# Mutational analysis of an antibody Fv against an AsnC family regulator

The target was an AsnC family transcriptional regulator from Paracoccaceae.

Target sequence: MRAVFVQFRCTPGRTYEVADAIYDREVVSELYSTSGEYDLLAKVYIPEEEDVGRFLSDRLFDIPGIVRTLTTMTFRAF

Starting Fv, numbered sequentially along each chain: VH: QVQLQQSGTELVMPGASVKMSCKASGYTNTQVNYHWVKQRPGQGLEWIGSIDLGTGDTSHNEKFKGKATLTVDESSSTAYMQLSSLTSEDSAVYFCSRSYELVRVLRYWGQGTSVTVSS VL: DIVLTQSPAILSVSPGERVSFSCRASQNIGNALHWYQQRTNESPRLIIKYTTTLLSGIPSRFSGSGSGTDFTLSINSVESEDIADYYCQQGESLPITFGGGTKLELK

Predicted structure:
Amino acid sequence: MRAVFVQFRCTPGRTYEVADAIYDREVVSELYSTSGEYDLLAKVYIPEEEDVGRFLSDRLFDIPGIVRTLTTMTFRAF
Amino acid sequence: QVQLQQSGTELVMPGASVKMSCKASGYTNTQVNYHWVKQRPGQGLEWIGSIDLGTGDTSHNEKFKGKATLTVDESSSTAYMQLSSLTSEDSAVYFCSRSYELVRVLRYWGQGTSVTVSS
Amino acid sequence: DIVLTQSPAILSVSPGERVSFSCRASQNIGNALHWYQQRTNESPRLIIKYTTTLLSGIPSRFSGSGSGTDFTLSINSVESEDIADYYCQQGESLPITFGGGTKLELK
């Protein structure tokens, strides 16, 4: 398992609706609301053998109300 | 799938206290709130308050401040509610429900705990 | 506190009829309105979240609509298993509040 972080920009007024849908996909270990350019930050554990882009697209990116995403790969936890 | 199991029926005297429990099994995410909801016989639903499993932070309906005390045991995924100074107005079924932390959608429900306050 | 007013208090219908439940909010809540079904001696069950989103396992004859302050739950062809009390709920502002409920019965 590898950890990736996904930020979501949501349609104005739909952030919590999108958050609820993300939770229901049961792939996110942590989810936070954030200020700034993005509205939500998720931590996702992905099997090492999976393609990250495909994994996220198949499970998260079809949720209505997502405008944009930014995925951040990690190298090492300290 | 999340299941919520509540403690059993309580028959209590006026003026006493009662503590009931709500134990979750299944998915163990700690970014959740446990909610408590009162329903008197033949009546509607009334939100009592909520507690965050991970932080212990609480929110109360002002009507129930001083009546209901909410606690959690994170390690067992169990929420507790204590009702104090019981009167006949407290006789009801008390449901627990669980929502994700960021939202207030009451997604999963326990079976309810019946409390009867007798004279 | 945000007050949710459900009407009517009782709906009496024949099987196969279309039925609508009304919920009005005392202030704008966007689409943050959720519907619950409660059969006799059971716990409430979430059937629709965010006005229109049907929960998994809920029959497609159920639908929701509305926004802002006026919301509707509809059952397109009522079946005997639909006999229950129905509640709307908001969580846009604390305290969380429920409507007074609408009882669905068969004629």
């Amino acid at each position: 398992m590898r950890a990736v972080f996904v930020q979501f920009r949501c349609t104005p007024g739909r952030t919590y609706e999108v958050a609820d849908a993300i939770y229901d996909r049961e792939v996110v270990s942590e989810l936070y609301s954030t200020s700034g350019e993005y509205d939500l930050l998720a931590k996702v554990y992905i099997p090492e053998e999976e393609d990250v882009g495909r994994f996220l697209s198949d499970r998260l990116f079809d949720i209505p109300g997502i405008v944009r995403t930014l995925t951040t790969m990690t190298f090492r936890a300290f | 799938q999340v299941q919520l199991q509540q403690s059993g029926t309580e028959l209590v005297m006026p003026g006493a206290s009662v503590k009931m429990s709500c134990k979750a099994s299944g998915y163990t995410n700690t970014q959740v709130n446990y909610h408590w909801v009162k329903q008197r016989p033949g009546q509607g639903l009334e939100w009592i308050g909520s507690i965050d499993l991970g932080t212990g932070d609480t929110s109360h309906n002002e009507k129930f401040k001083g009546k209901a005390t909410l606690t959690v045991d994170e390690s067992s995924s169990t929420a507790y509610m204590q009702l104090s100074s019981l009167t006949s107005e407290d006789s009801a079924v008390y449901f627990c429900s669980r929502s994700y932390e960021l939202v207030r959608v009451l997604r999963y429900w326990g079976q309810g705990t019946s409390v009867t306050v007798s004279s | 506190d945000i007050v949710l007013t459900q009407s009517p208090a009782i709906l009496s219908v024949s099987p196969g009829e279309r039925v609508s439940f009304s919920c009005r909010a005392s202030q704008n809540i966007g689409n943050a309105l959720h519907w619950y079904q409660q059969r006799t001696n059971e716990s409430p069950r979430l059937i629709i979240k965010y006005t229109t989103t049907l929960l998994s396992g809920i029959p497609s004859r159920f639908s929701g609509s509305g926004s802002g302050t006026d919301f509707t739950l509809s059952i397109n062809s009522v079946e005997s298993e639909d006999i229950a009390d129905y509640y709307c709920q908001q969580g846009e502002s604390l305290p969380i509040t429920f409507g007074g409920g609408t009882k669905l019965e068969l004629k």

All structures and binding outcomes described here were computed, and none was measured.

## Mutant 1

Heavy-chain Y100G and L102Q altered CDR-H3. Both original residues lay against target Y23, and the leucine also hydrogen-bonded to it through its backbone and touched target Y16, L31 and Y32. Predicted affinity fell sharply from that of the starting design, and the mutant could not be placed reliably. The loss of nonpolar surface at both positions was a likely cause.

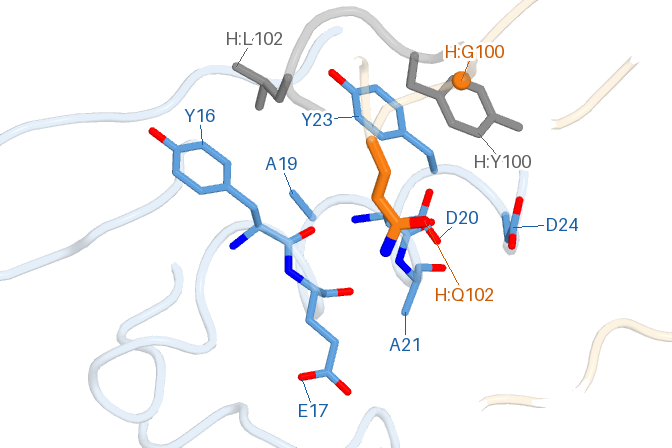
Heavy-chain Y100G and L102Q overlaid on the earlier pose near target Y16, D20 and Y23, with old side chains gray, new ones orange and target residues blue. Only one of the repeated predictions is pictured each time, with dashes for its possible hydrogen bonds; the text counts only contacts that most of the models share.

## Mutant 2

Heavy-chain Y100R alone replaced the ring that rested on target Y23. The mutant was a poorer predicted binder than the starting design. Its binding geometry was uncertain, but a positive charge near target D20 and D24 was apparently not enough to compensate for the ring.

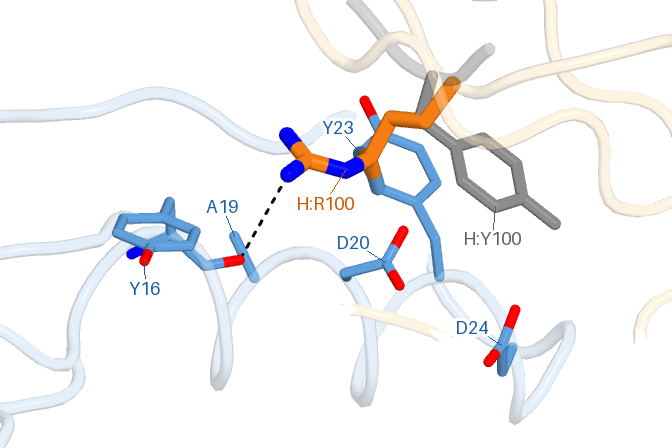
Heavy-chain Y100R beside target D20, Y23 and D24.

## Mutant 3

Heavy-chain V105L, R107K and Y108V changed residues that grazed target D20, D24 and E26, respectively, while light-chain Y50S removed a ring lying against target E17 and D20. The set was predicted to destabilize the starting complex greatly. No dependable pose emerged. The light-chain mutation removed the most substantial contact, although its effect was not isolated.

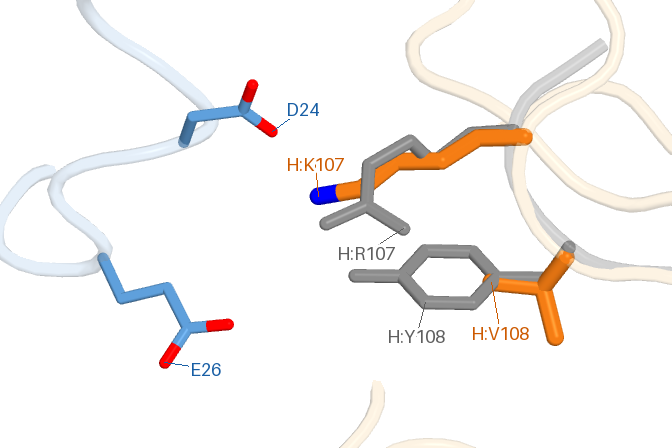
Heavy-chain R107K and Y108V overlaid on the earlier pose, with target D24 and E26.

## Mutant 4

Heavy-chain Y100I and L102Y, both at contacts with target Y23, were combined with light-chain Y50R and T53I. Light-chain Y50 had covered target E17 and D20, and the threonine had just reached E17. Predicted affinity was far below that of the starting design. The new contacts were unresolved, but reshaping three packing residues together probably spoiled the fit.

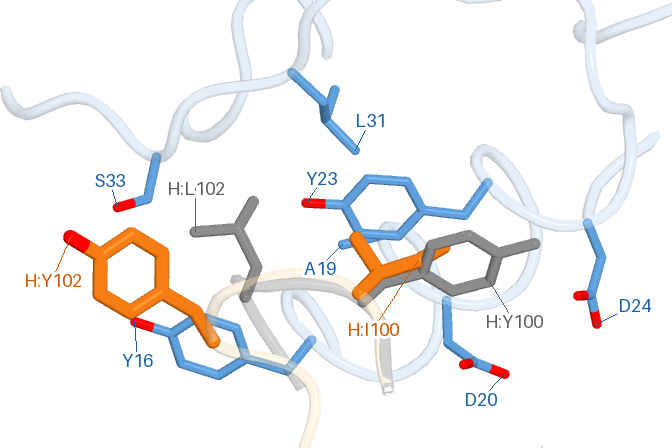
Heavy-chain Y100I and L102Y overlaid on the earlier pose, with target Y16, Y23 and L31.

## Mutant 5

Heavy-chain L102Y alone enlarged the residue seated among target Y16, Y23, L31 and Y32. Predicted affinity decreased, and the starting design remained the running best. No reliable structure was obtained, but this hydrophobic site between helix and strand may have accommodated leucine more easily than a rigid, hydroxyl-bearing ring.

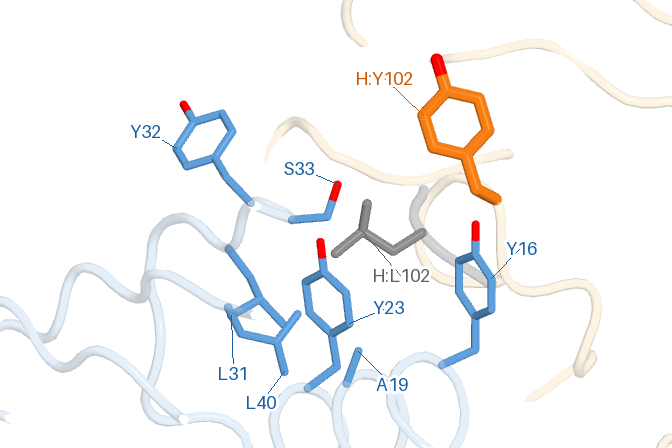
Heavy-chain L102Y among target Y16, Y23, L31 and Y32.

## Mutant 6

Heavy-chain Q31M and Y100K were combined with light-chain G30Y and A32N. The glutamine had touched target E30 and hydrogen-bonded to the backbone of target L31, and heavy-chain Y100 had met target Y23. Neither light-chain residue had made a persistent contact. The mutant was a better predicted binder and became the running best.

Heavy-chain K100 formed salt bridges with target D20 and D24 while still touching Y23, and heavy-chain M31 lay across target Y23, S29 and E30. Light-chain Y30 reached target G13, and light-chain N32 grazed target Y16. Elsewhere, heavy-chain V103 gained contact with target A19, and heavy-chain R104 packed against and hydrogen-bonded to target Y16. Heavy-chain Y27 lost its hydrogen bond to target V28, and light-chain K49 its packing against target D20.

Lysine plausibly offered a hydrocarbon stem to the aromatic ring and a charge to the acids. Arginine had not helped there, so side-chain shape or the accompanying mutations presumably mattered too.

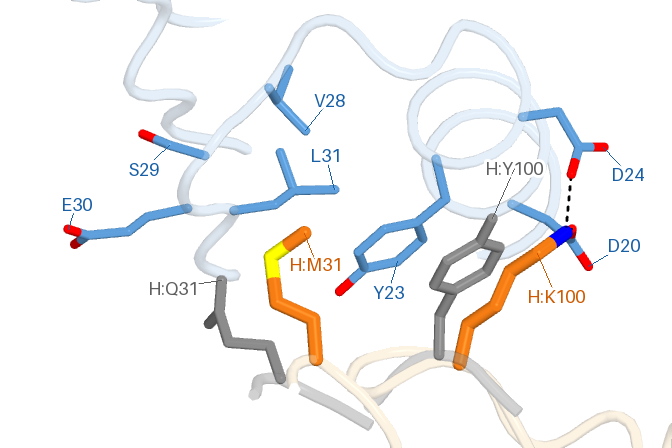
Heavy-chain Q31M and Y100K with target D20, Y23, D24, S29 and E30.

## Mutant 7

Light-chain Y50F removed the hydroxyl from a tyrosine that, in the running best, covered target Y16, E17 and D20 and hydrogen-bonded to D20 and the Y16 backbone. The mutation was predicted to stabilize the complex and was carried forward.

Phenylalanine kept the same packing partners. Heavy-chain V103 gained contact with target Y23, while heavy-chain R104 lost its interactions with target Y16. The hydroxyl's hydrogen bonds may not have repaid the cost of removing it from water.

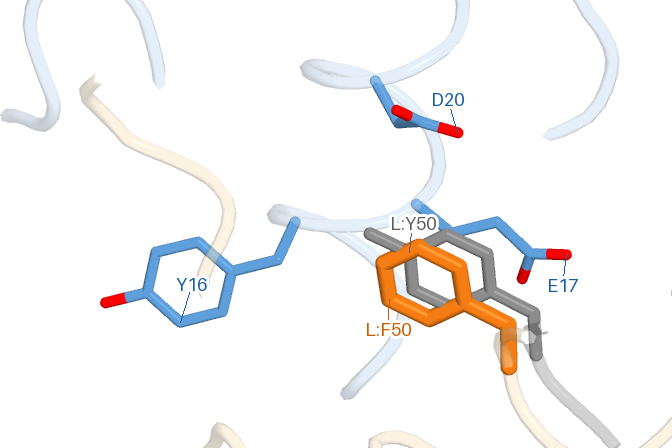
Light-chain Y50F against target Y16, E17 and D20.

## Mutant 8

Heavy-chain E101T and R104L removed two charges from CDR-H3. The glutamate had only brushed target Y23, and the arginine no longer had a lasting contact. Predicted affinity increased, and both mutations entered the running best.

The threonine still only brushed Y23 and the leucine made no consistent contact, although light-chain K49 gained a salt bridge with target D24. Contacts at the mutated positions did not explain the gain, which may have arisen through loop conformation.

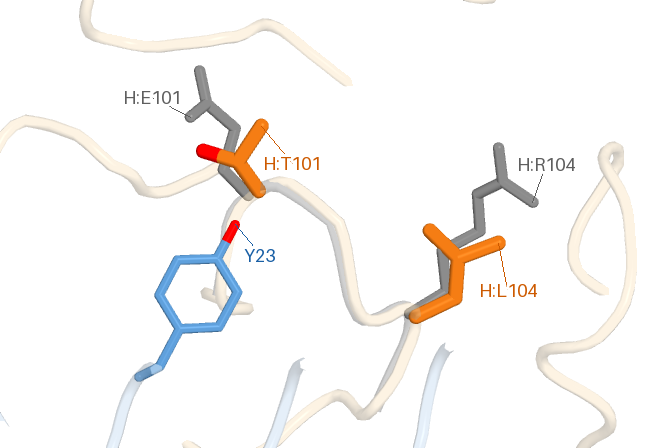
Heavy-chain E101T and R104L with target Y23.

## Mutant 9

Heavy-chain V103F replaced a valine fitted against target A19, D20 and Y23. It came with light-chain Y30W, N32R and F50I, at residues that respectively touched target G13, grazed Y16, and covered Y16, E17 and D20. This was a much poorer predicted binder than the running best. It could not be positioned with confidence, and either crowding by three larger side chains or loss of the light-chain F50 ring could have been responsible.

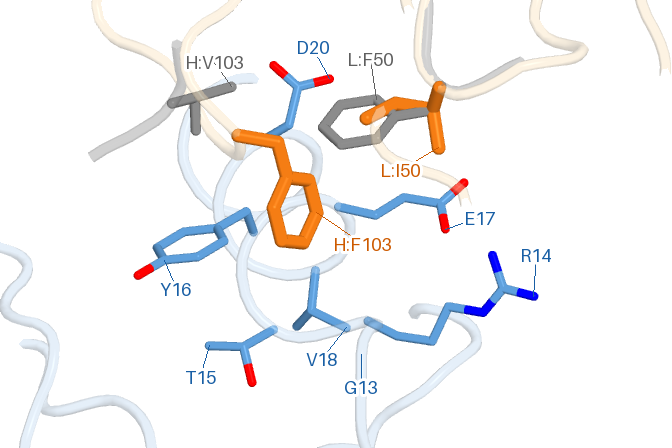
Heavy-chain V103F and light-chain F50I overlaid on the earlier pose, with target G13, Y16, E17 and D20.

## Mutant 10

Light-chain Y30G restored the original glycine in place of the ring lying on target G13. Predicted affinity decreased steeply. Glycine made no stable contact, which suggested that the tyrosine contributed substantially to the running best. Because target G13 lacks a side chain, it probably let the flat ring approach the backbone closely.

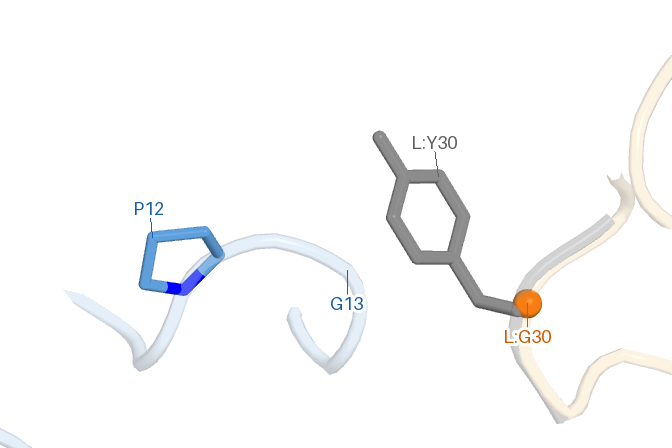
Light-chain Y30G beside target P12 and G13.

## Mutant 11

Heavy-chain T101Y and V103I enlarged a threonine at the edge of target Y23 and the valine against target A19, D20 and Y23. The pair was predicted to destabilize the complex strongly. Isoleucine kept the valine's partners and tyrosine found none, while heavy-chain M31 lost contact with target Y23, S29 and E30. Added bulk in CDR-H3 may have displaced the neighbouring CDR-H1.

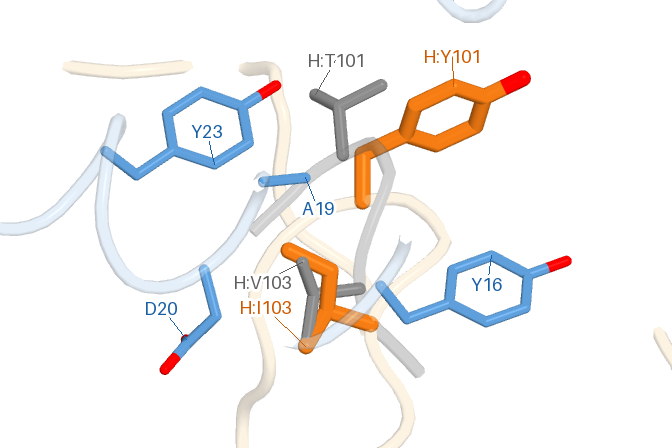
Heavy-chain T101Y and V103I with target Y16, A19, D20 and Y23.

## Mutant 12

Light-chain F50K exchanged the ring over target Y16, E17 and D20 for a flexible, positive side chain. A large decrease in predicted affinity followed, and no trustworthy pose was found. Despite its two acids, this patch seemed to reward aromatic packing more than a complementary charge.

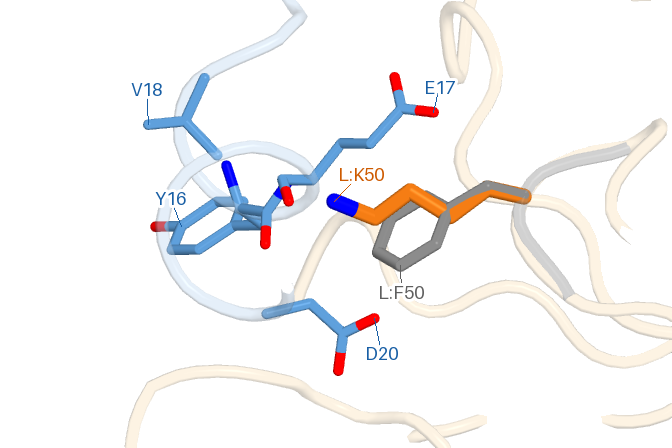
Light-chain F50K overlaid on the earlier pose, with target Y16, E17 and D20.

## Mutant 13

Light-chain F50D replaced the same ring with a short acidic residue. The mutant was a far poorer predicted binder than the running best, and its placement was uncertain. Repulsion by target E17 and D20 was possible, but the results with both charges pointed to the missing ring as the shared cause.

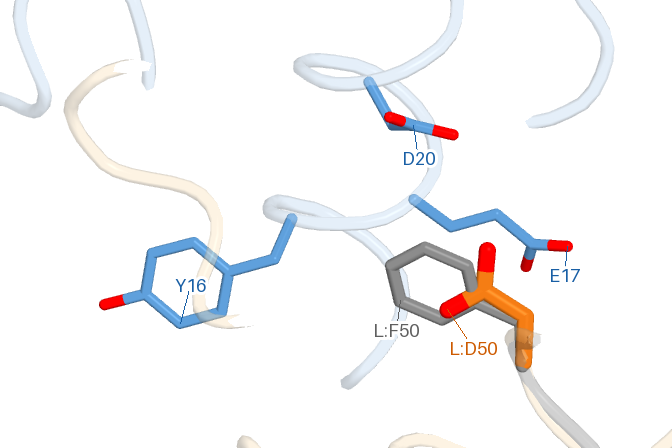
Light-chain F50D overlaid on the earlier pose, with target Y16, E17 and D20.

## Mutant 14

Heavy-chain L102Q was paired with the light-chain framework mutation K49R. The leucine had contacted target Y23, L31 and Y32, and the lysine had formed salt bridges with target D20 and D24. Together they were predicted to destabilize the complex severely, leaving no credible pose. Arginine preserved the charge, so a polar amide in the hydrophobic site seemed the likelier cause, though neither mutation was tested alone.

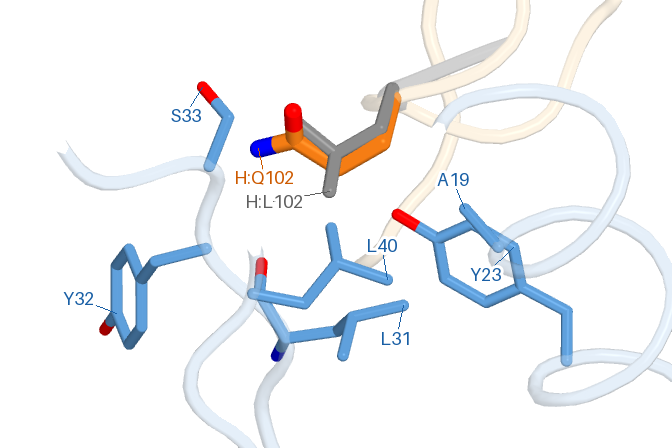
Heavy-chain L102Q overlaid on the earlier pose, with target Y23, L31 and Y32.

## Mutant 15

Heavy-chain V103I alone added one methylene group at the contact with target A19, D20 and Y23. Predicted affinity dropped far below that of the running best. Isoleucine retained these partners and added target Y16, but heavy-chain L102 lost its packing and backbone hydrogen bond with target Y23, and heavy-chain M31 lost target E30. Even this small enlargement appeared to push neighbouring residues off the target.

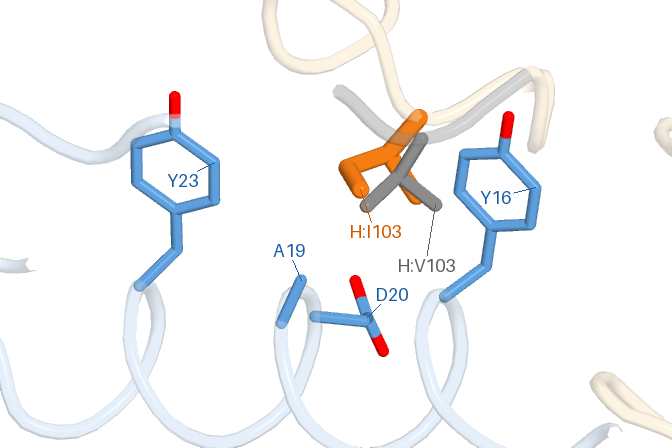
Heavy-chain V103I against target Y16, A19, D20 and Y23.

## Mutant 16

The reversions heavy-chain M31Q and light-chain N32A were combined with light-chain L54S and E92D. The methionine had spanned target Y23, V28, S29 and E30. Light-chain N32 and E92 had lightly touched target Y16, and light-chain L54 had no regular partner. The mutant was a much poorer predicted binder and was not retained.

Glutamine touched target E30 and recovered its hydrogen bond to the backbone of target L31, while the three new light-chain residues made no lasting contact. Heavy-chain K100 lost both salt bridges and a hydrogen bond to the backbone of target D20. Methionine may have helped to position that lysine, but the four mutations could not be separated.

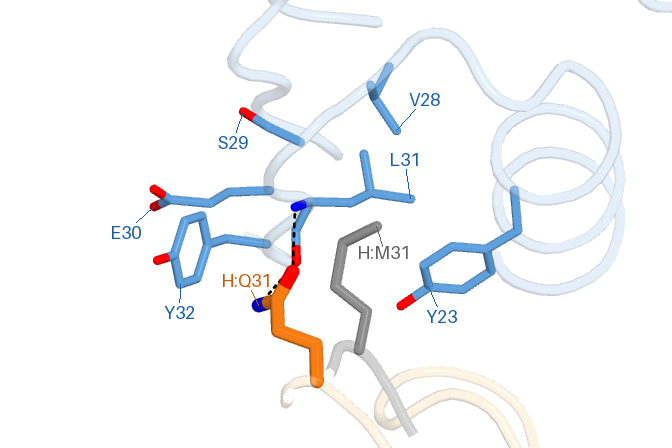
Heavy-chain M31Q with target Y23, V28, S29, E30 and L31.

## The final design and the target's preferences

Mutant 8 was the best overall and a far better predicted binder than the starting Fv, with a confidently modelled interface. It carried heavy-chain Q31M, Y100K, E101T and R104L, and light-chain G30Y, A32N and Y50F.

Final sequence: VH: QVQLQQSGTELVMPGASVKMSCKASGYTNTMVNYHWVKQRPGQGLEWIGSIDLGTGDTSHNEKFKGKATLTVDESSSTAYMQLSSLTSEDSAVYFCSRSKTLVLVLRYWGQGTSVTVSS VL: DIVLTQSPAILSVSPGERVSFSCRASQNIYNNLHWYQQRTNESPRLIIKFTTTLLSGIPSRFSGSGSGTDFTLSINSVESEDIADYYCQQGESLPITFGGGTKLELK

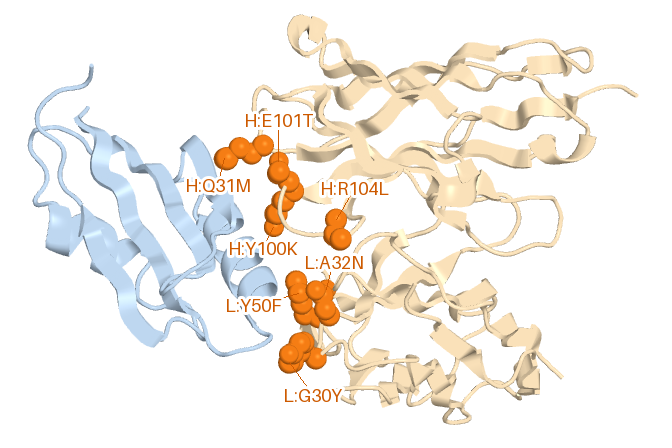
The final complex, with the target pale blue, the binder pale orange and side chains that differ from the start as orange spheres.

The predictions favored closely fitted nonpolar side chains along the target helix from Y16 to D24 and the adjoining strand and loop. Single mutations supported leucine at heavy-chain 102 against target Y23, L31 and Y32, and valine at heavy-chain 103 against target A19, D20 and Y23. They also supported phenylalanine at light-chain 50 over target Y16, E17 and D20, and tyrosine at light-chain 30 over target G13.

Less direct evidence favored lysines at heavy-chain 100 and light-chain 49, paired with target D20 and D24, and methionine at heavy-chain 31 beside target Y23 and E30. Light-chain N31 hydrogen-bonded to target E17 but was never varied.

The predictions disfavored extra bulk at heavy-chain 103, polar or aromatic replacements at heavy-chain 102, loss of the ring at light-chain 30, and either charge at light-chain 50. Acidic target residues were not in themselves a reason to add positive charge, which appeared useful only where the nonpolar packing was preserved.